Designing a minibinder against Cmr5

The surface we are looking at is mostly helical, a patch of alanines and larger nonpolar side chains with charged residues around its rim. It belongs to Cmr5, a bacterial CRISPR type III-B/RAMP module-associated protein.

Here is the target: MNKQTIAQRRAKHALERIQQHQKDGENTYGNYVGYVEALPATIIMNGLGQACATLLSKAENNLNNPHGLLYADLQSWLCRNDPMAPYPKADDLMQAIISNDQKRYLHAQAEALAYLVWLKKFACAFLERGTDQ

And here is our 66-residue starting binder: SLTPDQKEMVEMYEDDEDYLGVLFYLLTVARINGLTEEFKKLLKQIAKDIPDERPGAEEVIEMIES

Co-folded model of the target and the binder:
Amino acid sequence: MNKQTIAQRRAKHALERIQQHQKDGENTYGNYVGYVEALPATIIMNGLGQACATLLSKAENNLNNPHGLLYADLQSWLCRNDPMAPYPKADDLMQAIISNDQKRYLHAQAEALAYLVWLKKFACAFLERGTDQ
Amino acid sequence: SLTPDQKEMVEMYEDDEDYLGVLFYLLTVARINGLTEEFKKLLKQIAKDIPDERPGAEEVIEMIES
Repeated sequence: MNKQTIAQRRAKHALERIQQHQKDGENTYGNYVGYVEALPATIIMNGLGQACATLLSKAENNLNNPHGLLYADLQSWLCRNDPMAPYPKADDLMQAIISNDQKRYLHAQAEALAYLVWLKKFACAFLERGTDQ
Repeated sequence: SLTPDQKEMVEMYEDDEDYLGVLFYLLTVARINGLTEEFKKLLKQIAKDIPDERPGAEEVIEMIES
């Protein structure tokens, strides 16, 4: 089995998440495309922690709406079962952000931004743009 | 300037040839430490050298210059 780089795994992971949203259908992912397009700027301007808190607030603690799906996508990458992840095997991304040091936080934000490059490209390619509900 | 831990993280990304990782890590550090003109020049140079799979990098360049 070929050993993939972390950068290759990042892109593959993003594609798999988008393919699942596509299978789940527009009634599930709603305006995910619009939200993922806006998220990188929010992270750069306000930081990963505030961006994640905003997603949770808008999801109203329901990870089945599009803001919750986007939060879960970030969590699935940043908290993956891999010692090279910023928050390996963490159960909750927001809790991990609050509970860990700056070194892990800087790593997590860089990974989030790099991951979102792929997530955004695949969302635009494979998902329909929704209207606000 | 980078701390020893931050240099190790940059080296990790560089060793893996992960240029998006390098760019976004340096941008993240710059947001904490402040964007000096030297740091802005470094970020712009790195962003220009990234292959065509870099739409996030172009957005970063625009944000730095705004």

The binder's helix 2 lies across target L106, A110, L113, A114 and V117 and reaches I44. Helix 1 meets target K103, H107 and E111, while helix 4 reaches target M45 and K121.

Every structure and outcome here comes from computation, and nothing has been measured. We compare each design with the best so far, which I call the working design, and keep its mutations only if it does better. Mutated positions always belong to the binder.

1. We begin with D to G at position 16, where the aspartate grazes target T5 and I6. Against the working design, predicted binding is equivalent. Glycine makes no lasting contact, suggesting that the aspartate's light touch adds little. D16 stays.

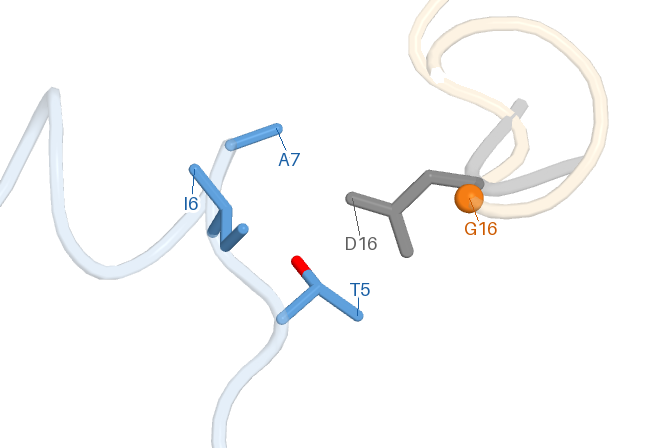
D to G at position 16, with the old side chain gray, the new residue orange, and target T5, I6 and A7 blue. Throughout, dashed lines are the polar contacts of just the one model drawn; the text counts only contacts that most of the models share.

2. In helix 2 we pair L to F at position 23 with F to M at position 24. L23 has no regular partner, while F24 covers target A110, L113, A114 and V117. Binding-wise, this variant is predicted to be improved, and we keep both. M24 holds those contacts except V117, F23 stays off the target, and binder E8 gains a salt bridge to target K103. Flexible methionine may suit the alanine-rich surface, but either mutation could be responsible.

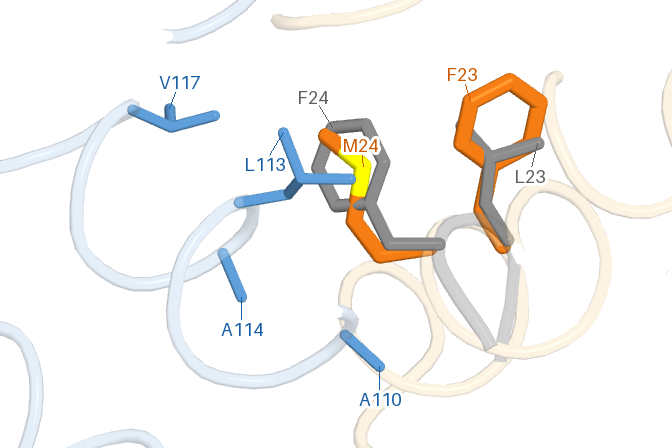
F to M at position 24 and L to F at position 23, with target A110, L113, A114 and V117.

3. Next come D to L at position 16 and R to V at position 31. D16 brushes target I6, and R31 hydrogen-bonds to the backbone of target I44 and M45. The computed binding call is no change, so neither is kept. L16 rests against target I6 and M84, while V31 hardly reaches I44. New nonpolar contact may offset the lost hydrogen bonds.

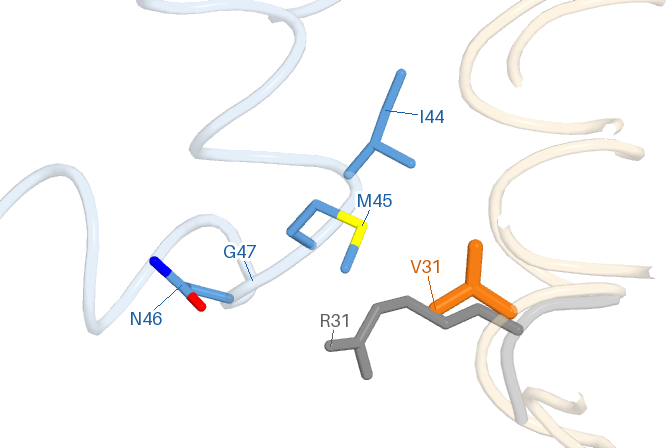
R to V at position 31, beside target I44 and M45.

4. Now take Y to T at position 25 and R to I at position 31. Y25 lies on target L106 and A110, and R31 bonds to the target's backbone. Predicted binding strength seems lower than for the working design, and we drop both. I31 touches target I44 without the hydrogen bonds, and T25 only skims the tyrosine's partners. Either loss could matter.

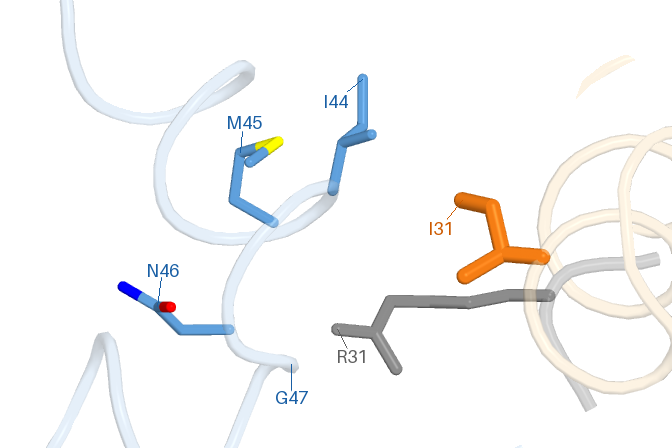
R to I at position 31, beside target I44 and M45.

5. In helix 1 we try Q to N at position 6, where glutamine just reaches target L106. The modelled effect on binding is neutral, and Q6 remains. The shorter amide makes the same glancing contact, so its length probably matters little.

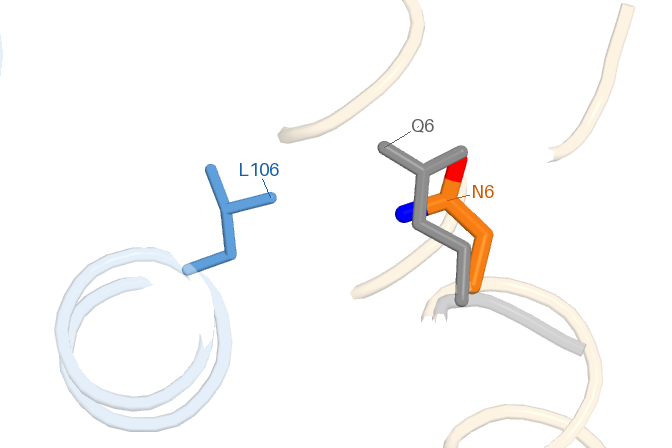
Q to N at position 6, near target L106.

6. Helix 3 receives F to I at position 39 and L to K at position 42. Neither original residue engages the target. Against the working design, predicted binding is stronger, and both carry forward. The new side chains also stay off the interface. Binder I32 picks up target Y105 and binder E8 loses its salt bridge, but these shifts offer no clear explanation.

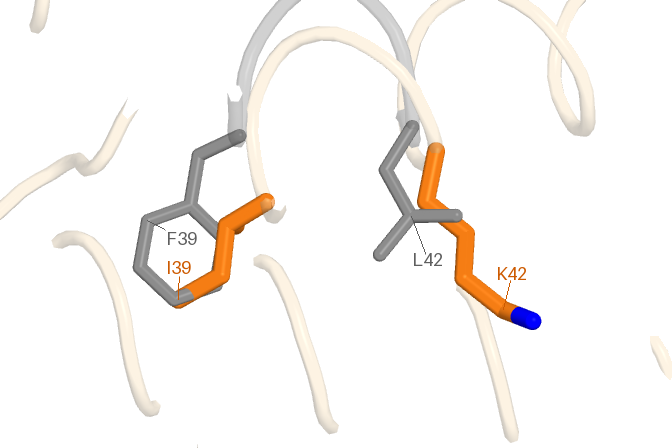
F to I at position 39 and L to K at position 42, with no target residue close enough to draw.

7. Consider L to V at position 27 with M to V at position 63. The old residues touch target I44 and M45, respectively. In binding terms, the variant is modelled as unchanged, and we keep neither. Each valine retains its partner, so smaller nonpolar groups appear sufficient here.

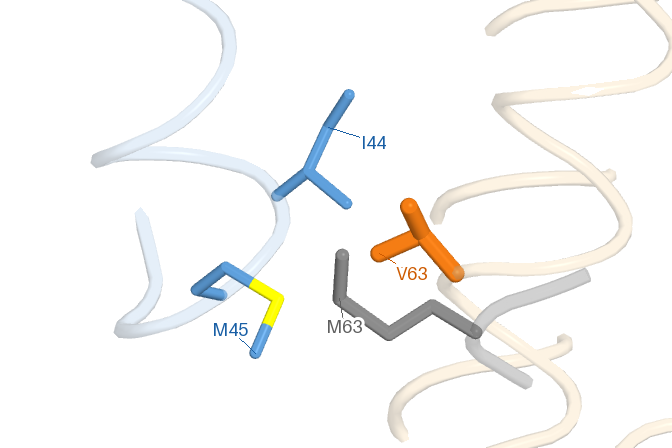
M to V at position 63, beside target I44 and M45.

8. This design combines L to M at position 20 and T to I at position 36. L20 sits against target A114 and V117, while T36 is in a loop off the interface. The predicted binding call is a large loss, and both are discarded. M20 keeps A114 but loses V117, and I36 finds no partner. Leucine's branched shape may fit better, though the loop mutation could also hurt.

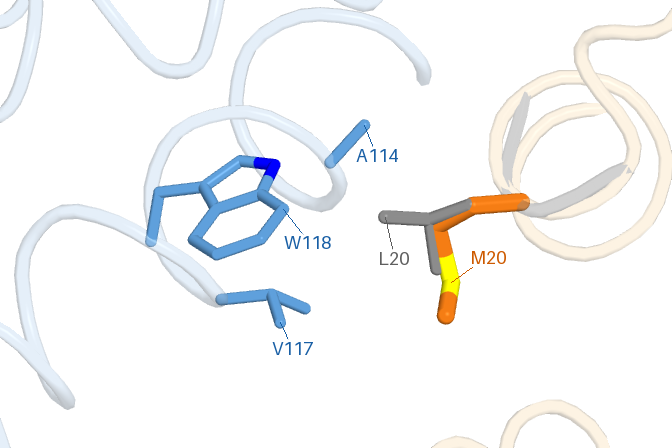
L to M at position 20, with target A114, V117 and W118.

9. Here we have Q to R at position 6 and Y to T at position 25. Q6 grazes target L106, and Y25 covers L106 and A110. Computed binding strength seems far lower than for the working design, so we keep neither. R6 still only grazes L106, and T25 scarcely meets A110. Both designs carrying T25 have fallen behind, which suggests that the ring matters, although neither isolates it.

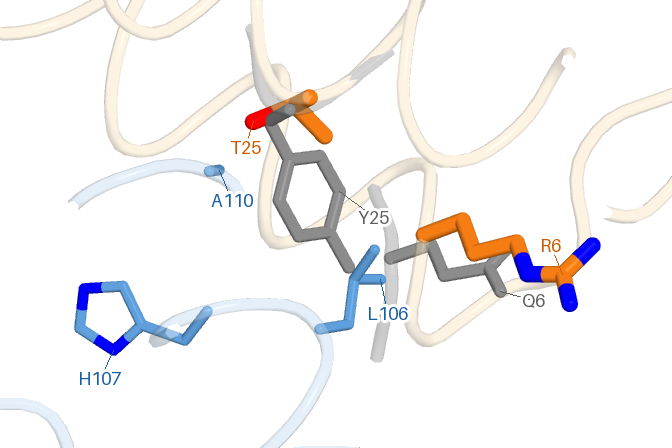
Y to T at position 25 and Q to R at position 6, with target L106, H107 and A110.

10. We turn to Y to F at position 13 and V to L at position 60. Y13 hydrogen-bonds to target E111, and V60 leans on target I44. The predicted effect on binding is neutral, and the working design stands. F13 lies against target A110 and E111, while L60 loses I44. The hydroxyl's bond looks dispensable when the ring stays in contact.

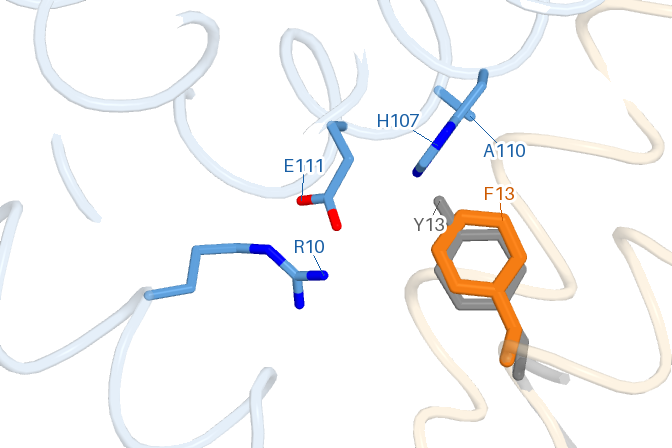
Y to F at position 13, with target R10, H107, A110 and E111.

11. Now for M to I at position 24 and E to Y at position 53. M24 covers target A110, L113 and A114, and E53 skims target V117, W118 and K121. Against the working design, modelled binding is much weaker, so both go. I24 retains methionine's partners, but Y53 has none, and binder L20 and L27 lose target A114 and I44, respectively. Isoleucine's branching near the backbone may disturb helix 2, or the glutamate may be missed.

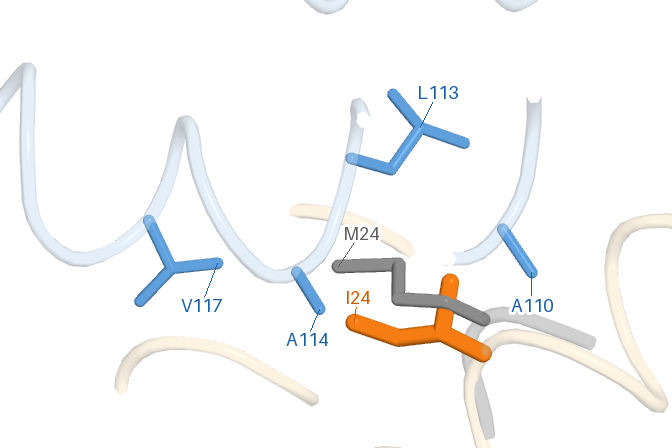
M to I at position 24, with target A110, L113, A114 and V117.

12. In helix 4 we try V to S at position 60, where valine touches target I44. Binding-wise, the variant is predicted to be greatly improved, and it becomes the working design. Serine only brushes I44, yet binder Y25, R31 and E53 gain contact with target H107, M45 and V117, respectively, while some other contacts lapse. Leucine also gave up I44, without benefit, so serine's small size or polarity may let the binder settle differently.

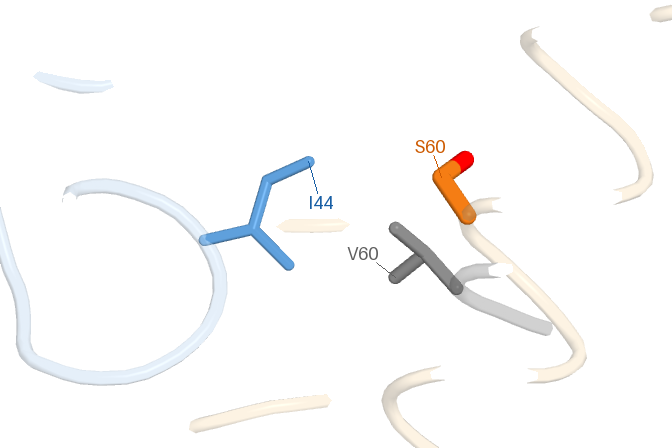
V to S at position 60, near target I44.

13. Next are D to M at position 18 and V to I at position 29. D18, in a loop, touches target A7 and forms a salt bridge with R10, though it sits near the like-charged E111. V29 grazes target L106. The computed binding call is a large loss, and neither stays. M18 meets target I6, and I29 rests on L106. Losing the salt bridge is a plausible cause, but I29 may contribute.

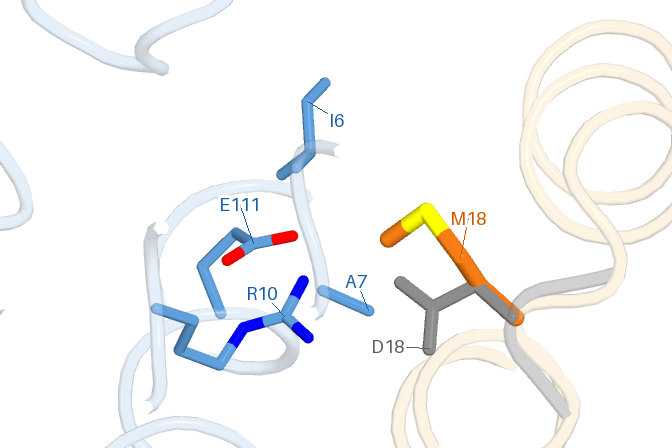
D to M at position 18, with target I6, A7, R10 and E111.

14. Take D to S at position 5 with Y to F at position 25. D5 forms a salt bridge with target K103, and Y25 spans target L106, H107 and A110. Predicted binding strength seems level with the working design, which we retain. S5 loses the bridge, and F25 keeps L106 and A110. The ring apparently matters more than its hydroxyl.

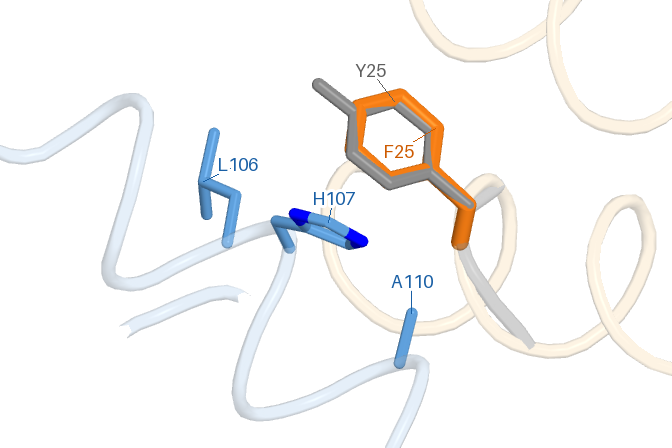
Y to F at position 25, with target L106, H107 and A110.

15. We reverse a charge with D to K at position 52, where aspartate lightly touches target K121. The modelled effect on binding is strongly detrimental, so D52 stays. The new lysine also brushes K121, and binder E53 loses its salt bridge to that residue. Repulsion between the lysines is the likely reason.

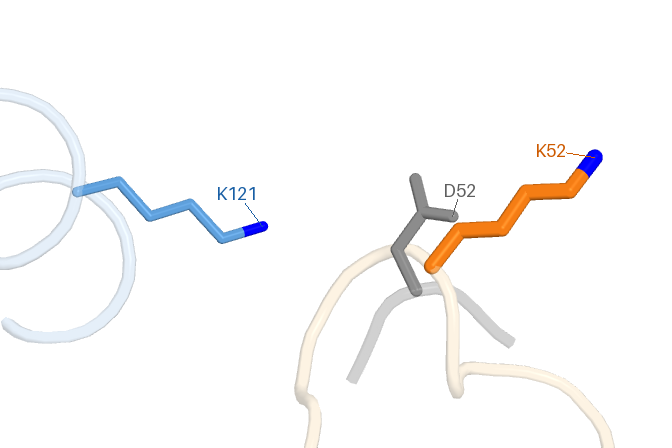
D to K at position 52, near target K121.

16. This design carries T to K at position 28 and M to Y at position 63. T28 sits against target L106 and Q109, and M63 against target A41 and M45. Versus the working design, predicted binding is much weaker, and we discard both. The binder cannot be placed reliably, so we have no contacts to read. Either larger side chain might crowd the interface.

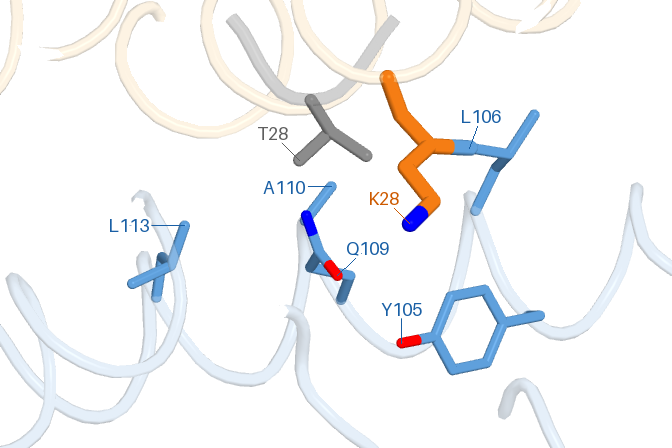
T to K at position 28, with target Y105, L106 and Q109.

17. Within helix 2 we combine M to F at position 24 and T to S at position 28. M24 covers target A110, L113 and A114, and T28 meets L106 and Q109. In binding terms, the variant is computed to be unchanged, and neither is kept. F24 adds target V117, while S28 trades L106 for a hydrogen bond to Q109. These shifts may balance out.

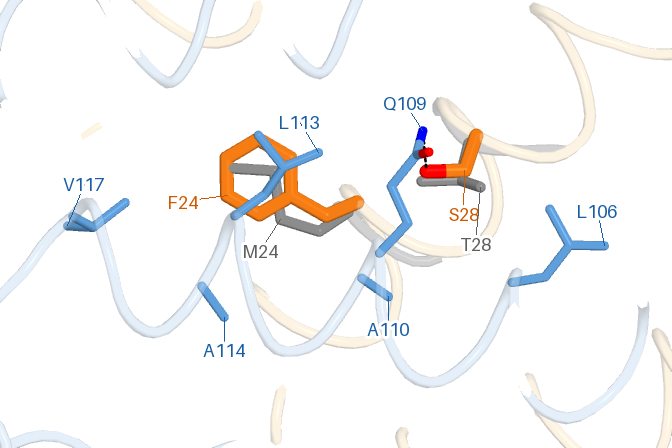
M to F at position 24 and T to S at position 28, with target L106, Q109, A110 and V117.

18. Now consider Y to H at position 13 and M to I at position 63. Y13 lies against target E111 and hydrogen-bonds to it, and M63 touches target A41 and M45. The predicted binding call is a loss, and both are dropped. H13 only skims target R10 and E111, and I63 shifts to target I44. Since valine was tolerated at 63, histidine's looser contact is the likelier cause, though it is not isolated.

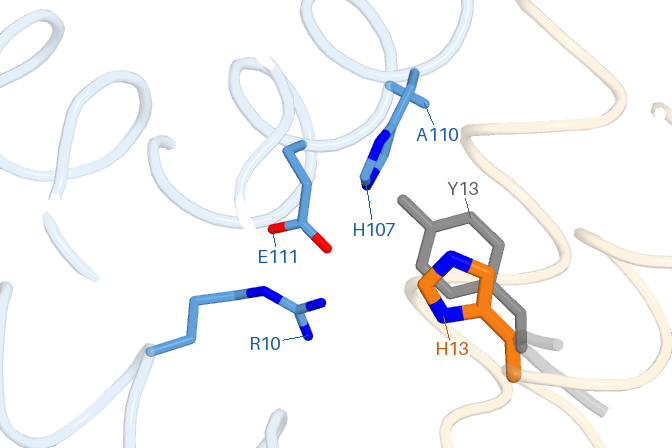
Y to H at position 13, with target R10, H107, A110 and E111.

The best design overall carries F23, M24, I39, K42 and S60: SLTPDQKEMVEMYEDDEDYLGVFMYLLTVARINGLTEEIKKKLKQIAKDIPDERPGAEESIEMIES

It is predicted to bind far better than the start, with a confidently modelled interface.

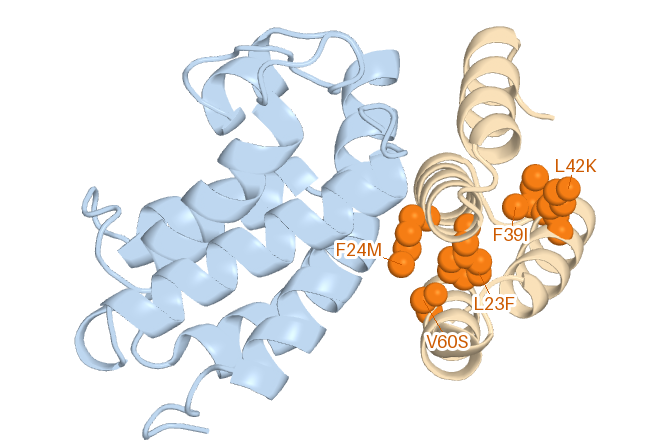
The final complex, with the target pale blue, the binder pale orange, and side chains that differ from the start as orange spheres.

So what does Cmr5 want? The predictions favor a largely nonpolar face on binder helix 2: leucine at 20, methionine or phenylalanine at 24, an aromatic ring at 25, leucine or valine at 27, and a small threonine or serine at 28. Around it they favor tyrosine or phenylalanine at 13, a moderate nonpolar residue at 63, and acidic residues at 18, facing target R10, and at 52 and 53, near target K121. Serine at 60 gives the clearest single predicted gain, while I39 and K42 help as a pair from outside the interface.

The predictions argue most directly against lysine at 52. On the less certain evidence of paired mutations, they also discourage removing the ring at 25 or the acid at 18, and placing histidine at 13, methionine at 20, isoleucine at 24, or bulkier residues at 28 and 63.